The starting design was a 74-residue minibinder that laid two helices along a largely greasy, helical face of TadE, a pilus biosynthesis protein from Micromonosporaceae.

The target sequence: MEMVGYYAAMLAAMLVGVQAAAWGLAELATRYAANHALQATRVEGGTAAAGQSDAATVLAQLNTNLVTQPTVSVTRGPATATVTVKGTAIKVIPFLRIPVGTTVNGPVETLDPVP

The starting binder: PEKLFKLPIDLFGILAQVPVLIAKLEKIQKKAEKGKGTKKEEKEEKKLLKKAAKLIQKAIKEIPKIIKELAKMA

Predicted starting complex, target first:
Amino acid sequence: MEMVGYYAAMLAAMLVGVQAAAWGLAELATRYAANHALQATRVEGGTAAAGQSDAATVLAQLNTNLVTQPTVSVTRGPATATVTVKGTAIKVIPFLRIPVGTTVNGPVETLDPVP
Amino acid sequence: PEKLFKLPIDLFGILAQVPVLIAKLEKIQKKAEKGKGTKKEEKEEKKLLKKAAKLIQKAIKEIPKIIKELAKMA
């Protein structure tokens, strides 16, 4: 009966839609965490460790599973701080693994007149 | 037969809310990118992300139920 086929096709379209939505939301979540951690990293007295801890805390506070197995990489150079938050979008289609991630950078704020 | 129609309708209702949340989140992030973001909007962004995550998780829970009903038809 062709009604079963139409029902299955509709369900497949909905699965793709949910996965696409989860993908977009995961990207937005990584951007949120990366930008938040950048502030902790770039300010006067900030450190790469503080940025890394901040990103981890923010992702935990979201308690969302939108981004699974997140990794955070933070560097604080003399002039530029960089934060990268990566992970995998929450699975809707179980055999699809969709990587997500954001890299942000900003100027380091110091009161060091010598360098 | 009641579950056959109700489950897809419920899933569609959940999915219809997500684009609205994405649009709000992008608006907040664009404003922050231009340096005009506020702490109030940052808290709203966190709240919207949590709401969106709950909707996605709810949708994921509905999918196996619909698959079960389809399997009964086959």

Nonpolar side chains from both binder helices covered the target from V4 to L28, and the second helix also reached target Y32 and the stretch from Q61 to L66. All structures and effects on binding here are a model's predictions, presumably sensible but never measured. Each mutant was compared with the working design, the best one up to that point.

The first mutant combined L49V, K50E and L70Y. Binder L49 had touched target L28, A29, Y32 and L62, K50 had hydrogen-bonded to the backbone of target Q61, and L70 had lain on target Y7 and A8. The result was a predicted loss. The tyrosine reached more of the target, but the valine kept only L62 and the glutamate lost the hydrogen bond, which may have outweighed it.

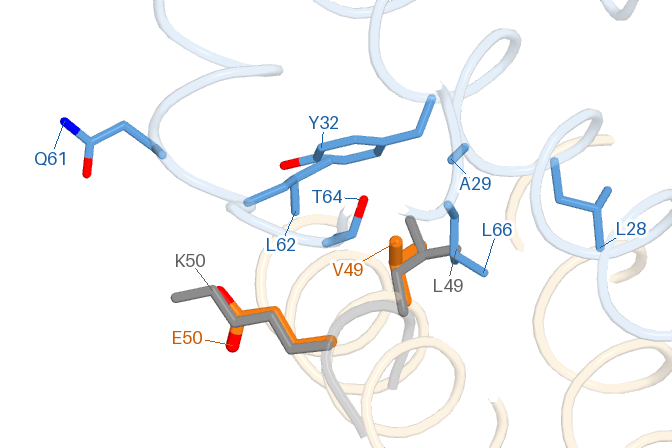
L49V and K50E near target Y32, Q61 and L62, with old side chains gray, new ones orange and target residues blue. The close-ups each come from a single predicted structure, whose polar contacts are dashed; a bond that most other predictions lack is treated as absent in the text.

Next came E42D and A53H, where the glutamate had rested on target Y32 and the alanine on target T64 and L66. This pair was predicted to stabilize the complex, and it became the working design. The aspartate added a hydrogen bond to target H36, while the histidine bonded to both the side chain and backbone of target N65. Either new polar anchor could explain the gain.

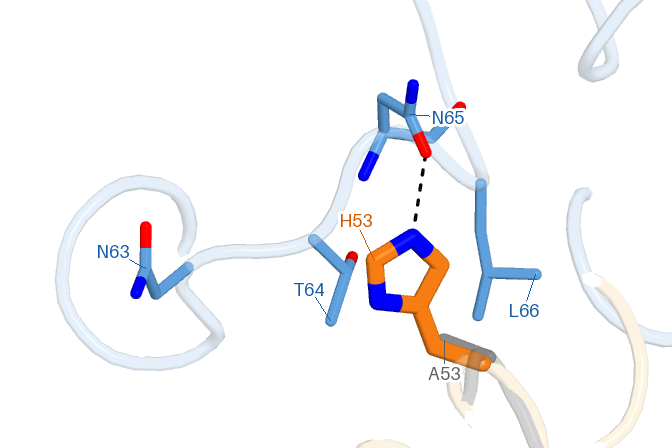
A53H beside target N63, T64, N65 and L66.

Q29V, K46F and H53L replaced side chains that had hydrogen-bonded to the target: Q29 to L28 and R31, K46 to Q61, and H53 to N65. The modelled interface deteriorated sharply. All the replacements still touched the target, but none could form those bonds, so nonpolar contact was apparently a poor exchange here.

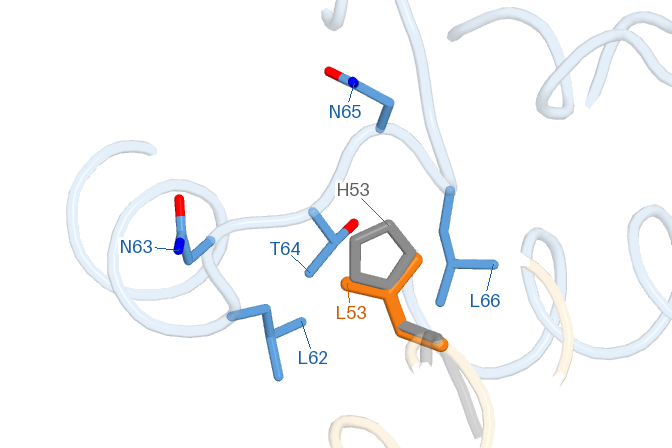
H53L with target residues L62 to L66.

Another mutant carried L15H, E45D and H53N. Binder L15 had sat on target V18, E45 on target Y32, and H53 against the N65 loop. The combination was computed to be unfavorable. The asparagine bonded to the backbone of target N63 and N65, and the aspartate stayed on Y32. The new histidine left V18 and bonded to the backbone of target M14, perhaps a poor trade on so greasy a surface.

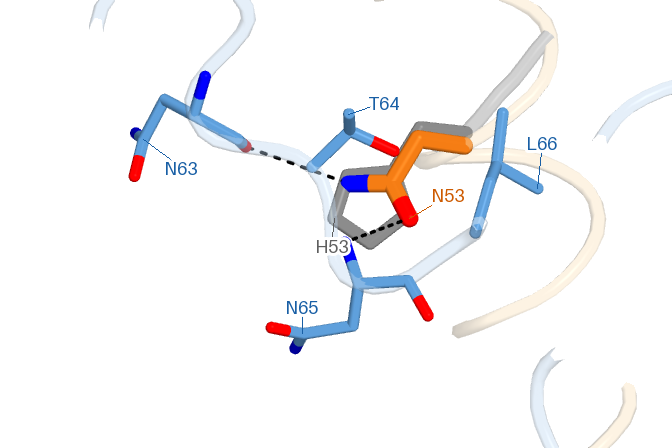
H53N alongside target N63, T64, N65 and L66.

F5H changed a residue with no lasting target contact, and L49I one that lay on target A29, Y32 and L62. Together they gave a predicted loss. The histidine only grazed target Y7, and the isoleucine added target L25, although binder V18 and I22 came away from that residue. The contacts do not single out a cause.

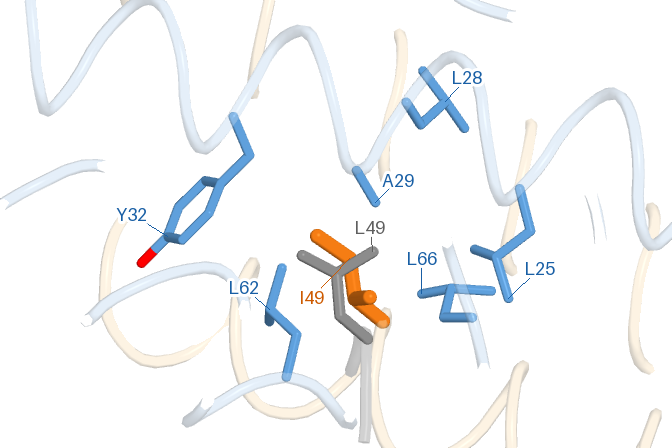
L49I among target L25, A29, Y32 and L62.

Near the binder's C-terminus, I66L and M73L altered residues that had covered target Y7 and L11, and target M3, V4 and Y7, respectively. They were predicted to destabilize the complex. Position 66 kept only L11, position 73 only V4, and binder P8 also left Y7. Uncovering that aromatic ring was a plausible cost.

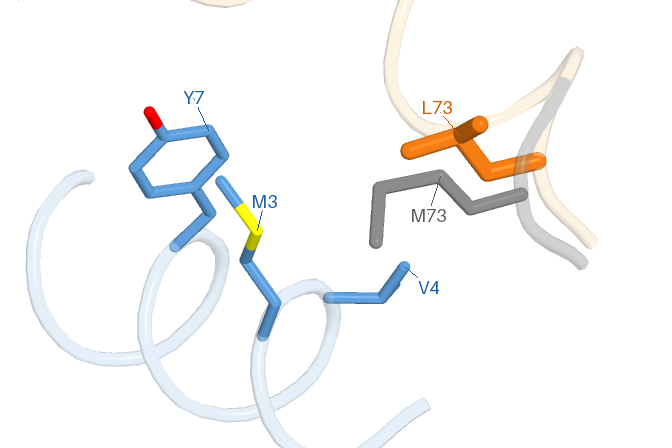
M73L facing target M3, V4 and Y7.

F12Y, I56A and I63V came together. Binder F12 had brushed target M14, I56 had fitted against target A21, A22 and L25, and I63 had met target L15. The modelled interface deteriorated. The tyrosine changed little and the valine kept its partner, but the alanine hardly reached the target and probably left a hollow.

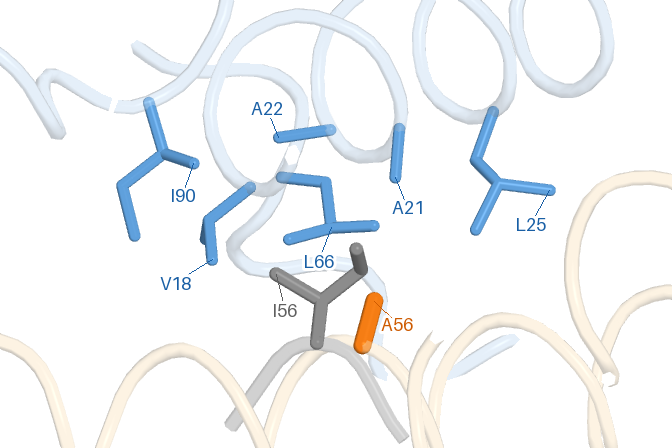
I56A opposite target A21, A22 and L25.

I56F revisited that spot over target A21, A22 and L25, paired with E33Q, whose glutamate had skimmed target R31 and N35. The predicted loss was large. The glutamine made no lasting contact, and the ring exchanged target L25 for V18, while binder A59 and I60 lost their partners. The phenylalanine may have been too bulky for helices lying this close.

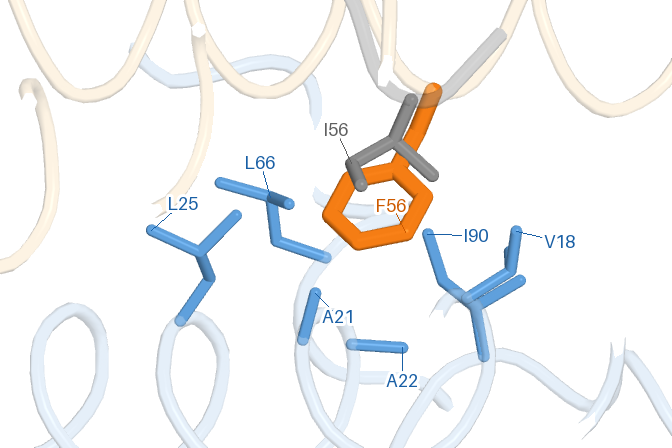
I56F with target V18, A21, A22 and L25.

Then came P8F, L11N and L70I. The proline had touched target Y7, M10 and M14, binder L11 had touched M14, and L70 had touched target Y7 and A8. The modelled interface improved, and all three substitutions were carried forward. The phenylalanine added target L11 to the proline's partners, the isoleucine shifted from A8 to L11, and the asparagine stayed on M14. Fuller burial of this hydrophobic patch was a likely reason, though no substitution was tested alone.

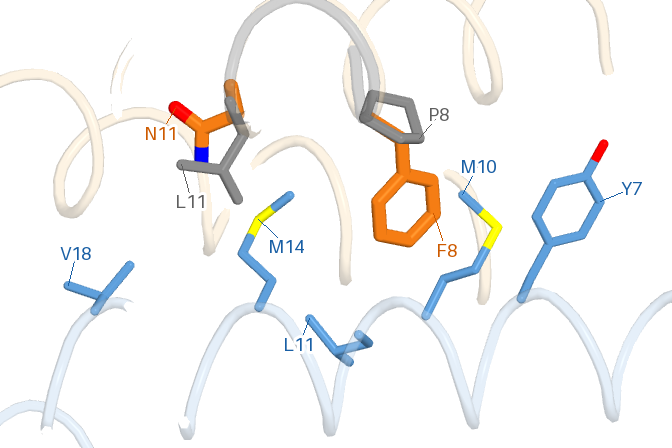
P8F and L11N against target Y7, M10, L11 and M14.

F8M and L15A followed, replacing that ring on target Y7, M10, L11 and M14 and a leucine on target G17 and V18. They were computed to be unfavorable. The methionine kept the same partners, whereas the alanine scarcely reached V18. Lost packing at position 15 could account for this, as could a more flexible side chain at 8.

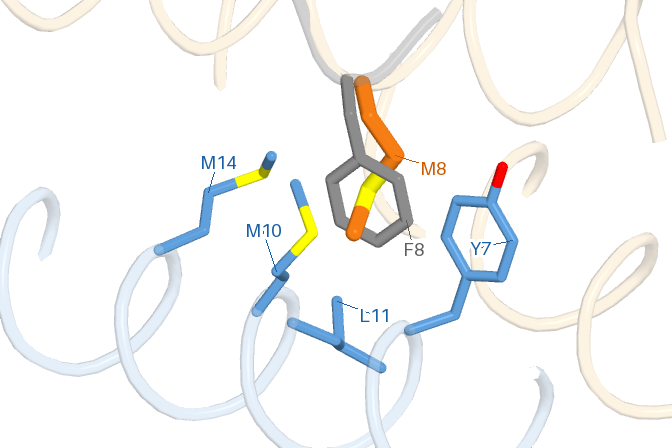
F8M over target Y7, M10, L11 and M14.

In F12L with I70R, the phenylalanine had lain on target A13 and M14, and the isoleucine on target Y7 and L11. The pair was predicted to destabilize the complex severely. The leucine retained M14, but the arginine touched only target A8, and binder M73 lost target M3 and V4. A charge in these nonpolar surroundings probably loosened the end of the helix.

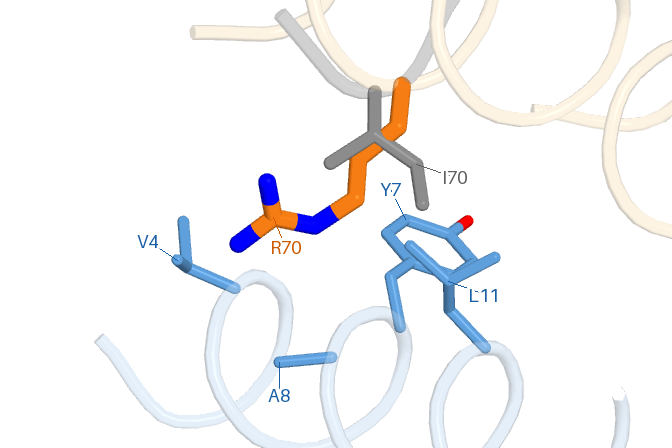
I70R near target V4, Y7, A8 and L11.

The next mutant joined N11L, L25I and L49I. Binder N11 had contacted target M14, binder L25 had contacted target L28, and L49 had lain among target L28, A29, Y32 and L62. A predicted gain made this the working design. Positions 11 and 25 kept their partners, and I49 settled on target L25, Y32 and L62. Restoring leucine beside a methionine plausibly helped; L49I had earlier been part of a predicted loss, so its own contribution remained uncertain.

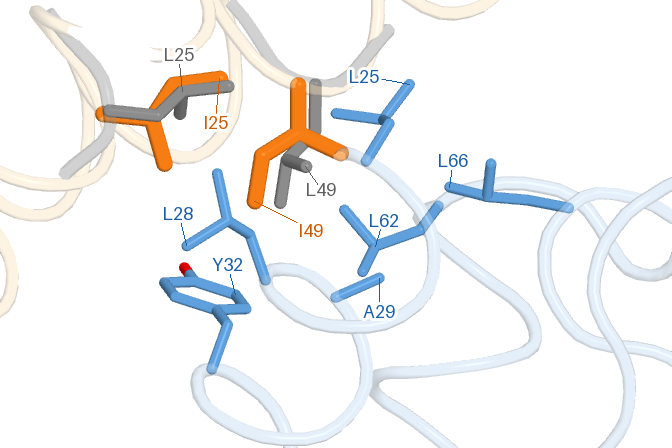
L49I and L25I around target L25, L28, Y32 and L62.

K34A and K50I removed one lysine that stood clear of the target and another that by now only grazed target Q61 and L62. The prediction was essentially unchanged, and the working design stayed. The isoleucine did meet L62, but that contact seemed to be worth little.

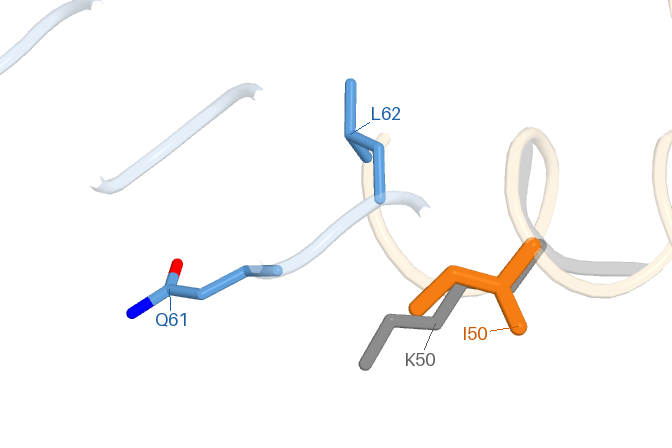
K50I beside target Q61 and L62.

K50I was then combined with Q57N and K61E. Binder K50 had been just within reach of target Q61 and L62, Q57 had brushed target N65, and K61 had no regular partner. The combination was computed to be neutral. I50 again met L62, while the other two positions stayed peripheral, presumably why even a charge reversal was tolerated.

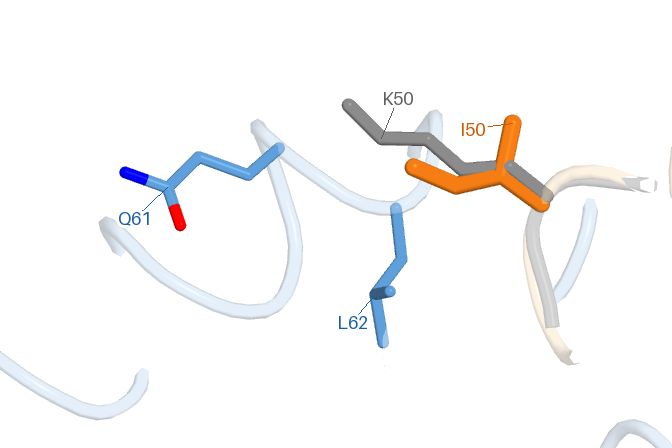
K50I with target Q61 and L62.

V20T, at a position away from the target, was also paired with K50I at the fringe of target Q61 and L62. The modelled interface held level. The threonine found no partner and the isoleucine touched L62, reinforcing the impression that this contact added little.

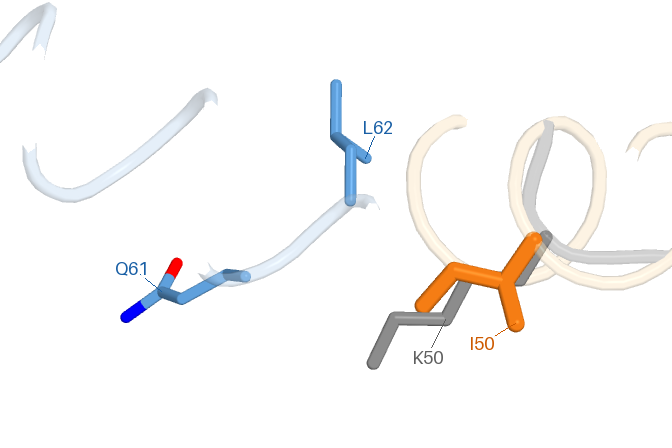
K50I next to target Q61 and L62.

F8V, E33I and I56W changed the ring on target Y7, M10, L11 and M14, a glutamate now salt-bridged to target R31 and hydrogen-bonded to N35, and the isoleucine on target A21, A22 and L25. This was computed to be strongly unfavorable. The valine kept only M10, and the polar links at 33 vanished. The tryptophan reached widely, as far as target I90 and V92, but left L25 as phenylalanine had. Any of these changes could have been costly.

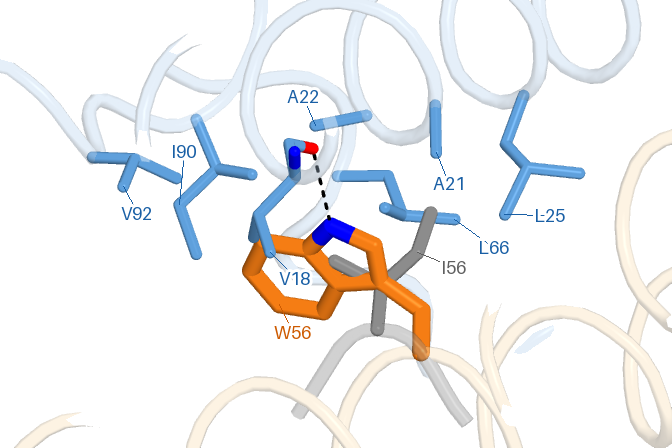
I56W amid target V18, A21, A22, L25, I90 and V92.

For F12G, K46M and I60L, the phenylalanine had touched target M14, the lysine had hydrogen-bonded to target Q61, and the isoleucine had met target V92. There was no appreciable predicted change, and the mutant was not kept. The glycine nearly lost M14, but the methionine spread over target Y32, Q61 and L62, and the leucine added target V18. Gains and losses may have cancelled.

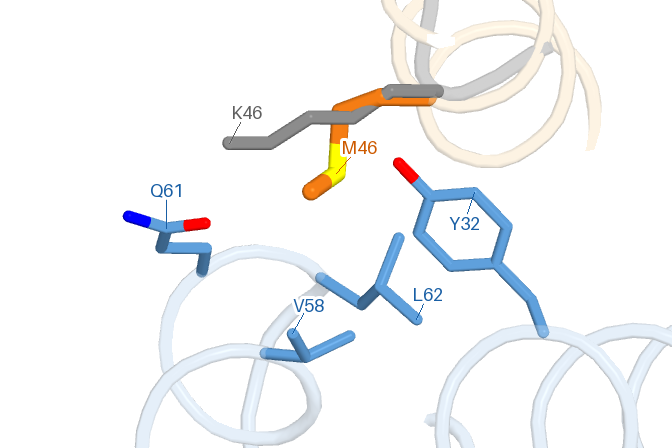
K46M by target Y32, Q61 and L62.

F8K and I25L altered the ring covering target Y7, M10, L11 and M14 and the isoleucine on target L28. A large predicted loss followed. The leucine still met L28, but the lysine abandoned Y7 and L11. Since earlier working designs had carried leucine at 25, the charge on the hydrophobic patch was the likelier cause.

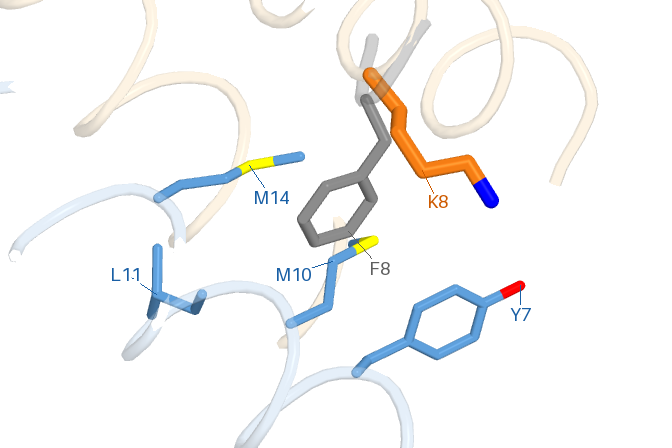
F8K against target Y7, M10, L11 and M14.

The best design overall was therefore the one reached with N11L, L25I and L49I. It differed from the start by P8F, L25I, E42D, L49I, A53H and L70I, and showed a large predicted gain over it, with a confidently modelled interface.

Its sequence: PEKLFKLFIDLFGILAQVPVLIAKIEKIQKKAEKGKGTKKEDKEEKKLIKKAHKLIQKAIKEIPKIIKEIAKMA

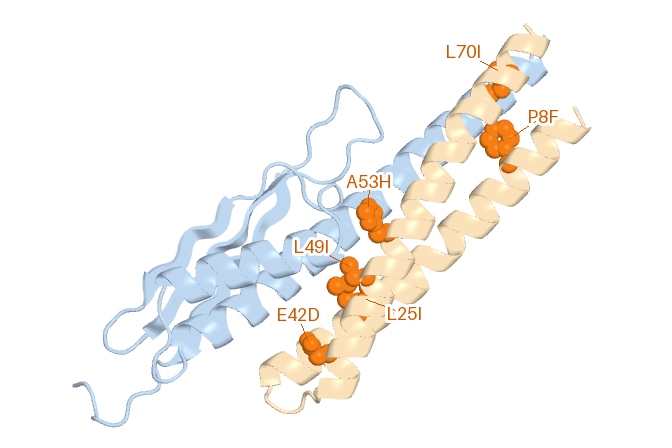
The final complex, with the target pale blue, the binder pale orange and side chains that differ from the start as orange spheres.

For this target, the predictions favored a long hydrophobic strip with polar anchors toward one end, although the grouped substitutions leave individual credit uncertain. Over target M3 to M14, they favored phenylalanine at binder position 8, leucine at 11, isoleucine at 66 and 70, and methionine at 73. In the middle, they favored leucine at 15 against target V18 and isoleucine at 56 against target A21, A22 and L25, with isoleucines at 25 and 49 meeting target L28 and Y32, respectively.

The favored polar contacts ran from binder Q29 and E33 to the target around R31 and N35, from D42 to target Y32 and H36, and from H53 to target N65. Binder positions 20, 34, 57 and 61 appeared tolerant, and isoleucine at 50 brought no predicted benefit. The predictions argued against a positive charge at 8 or 70, alanine or a large aromatic at 56, shrinking the side chains at 15 or 49, and replacing several hydrogen-bonding residues with nonpolar ones at once.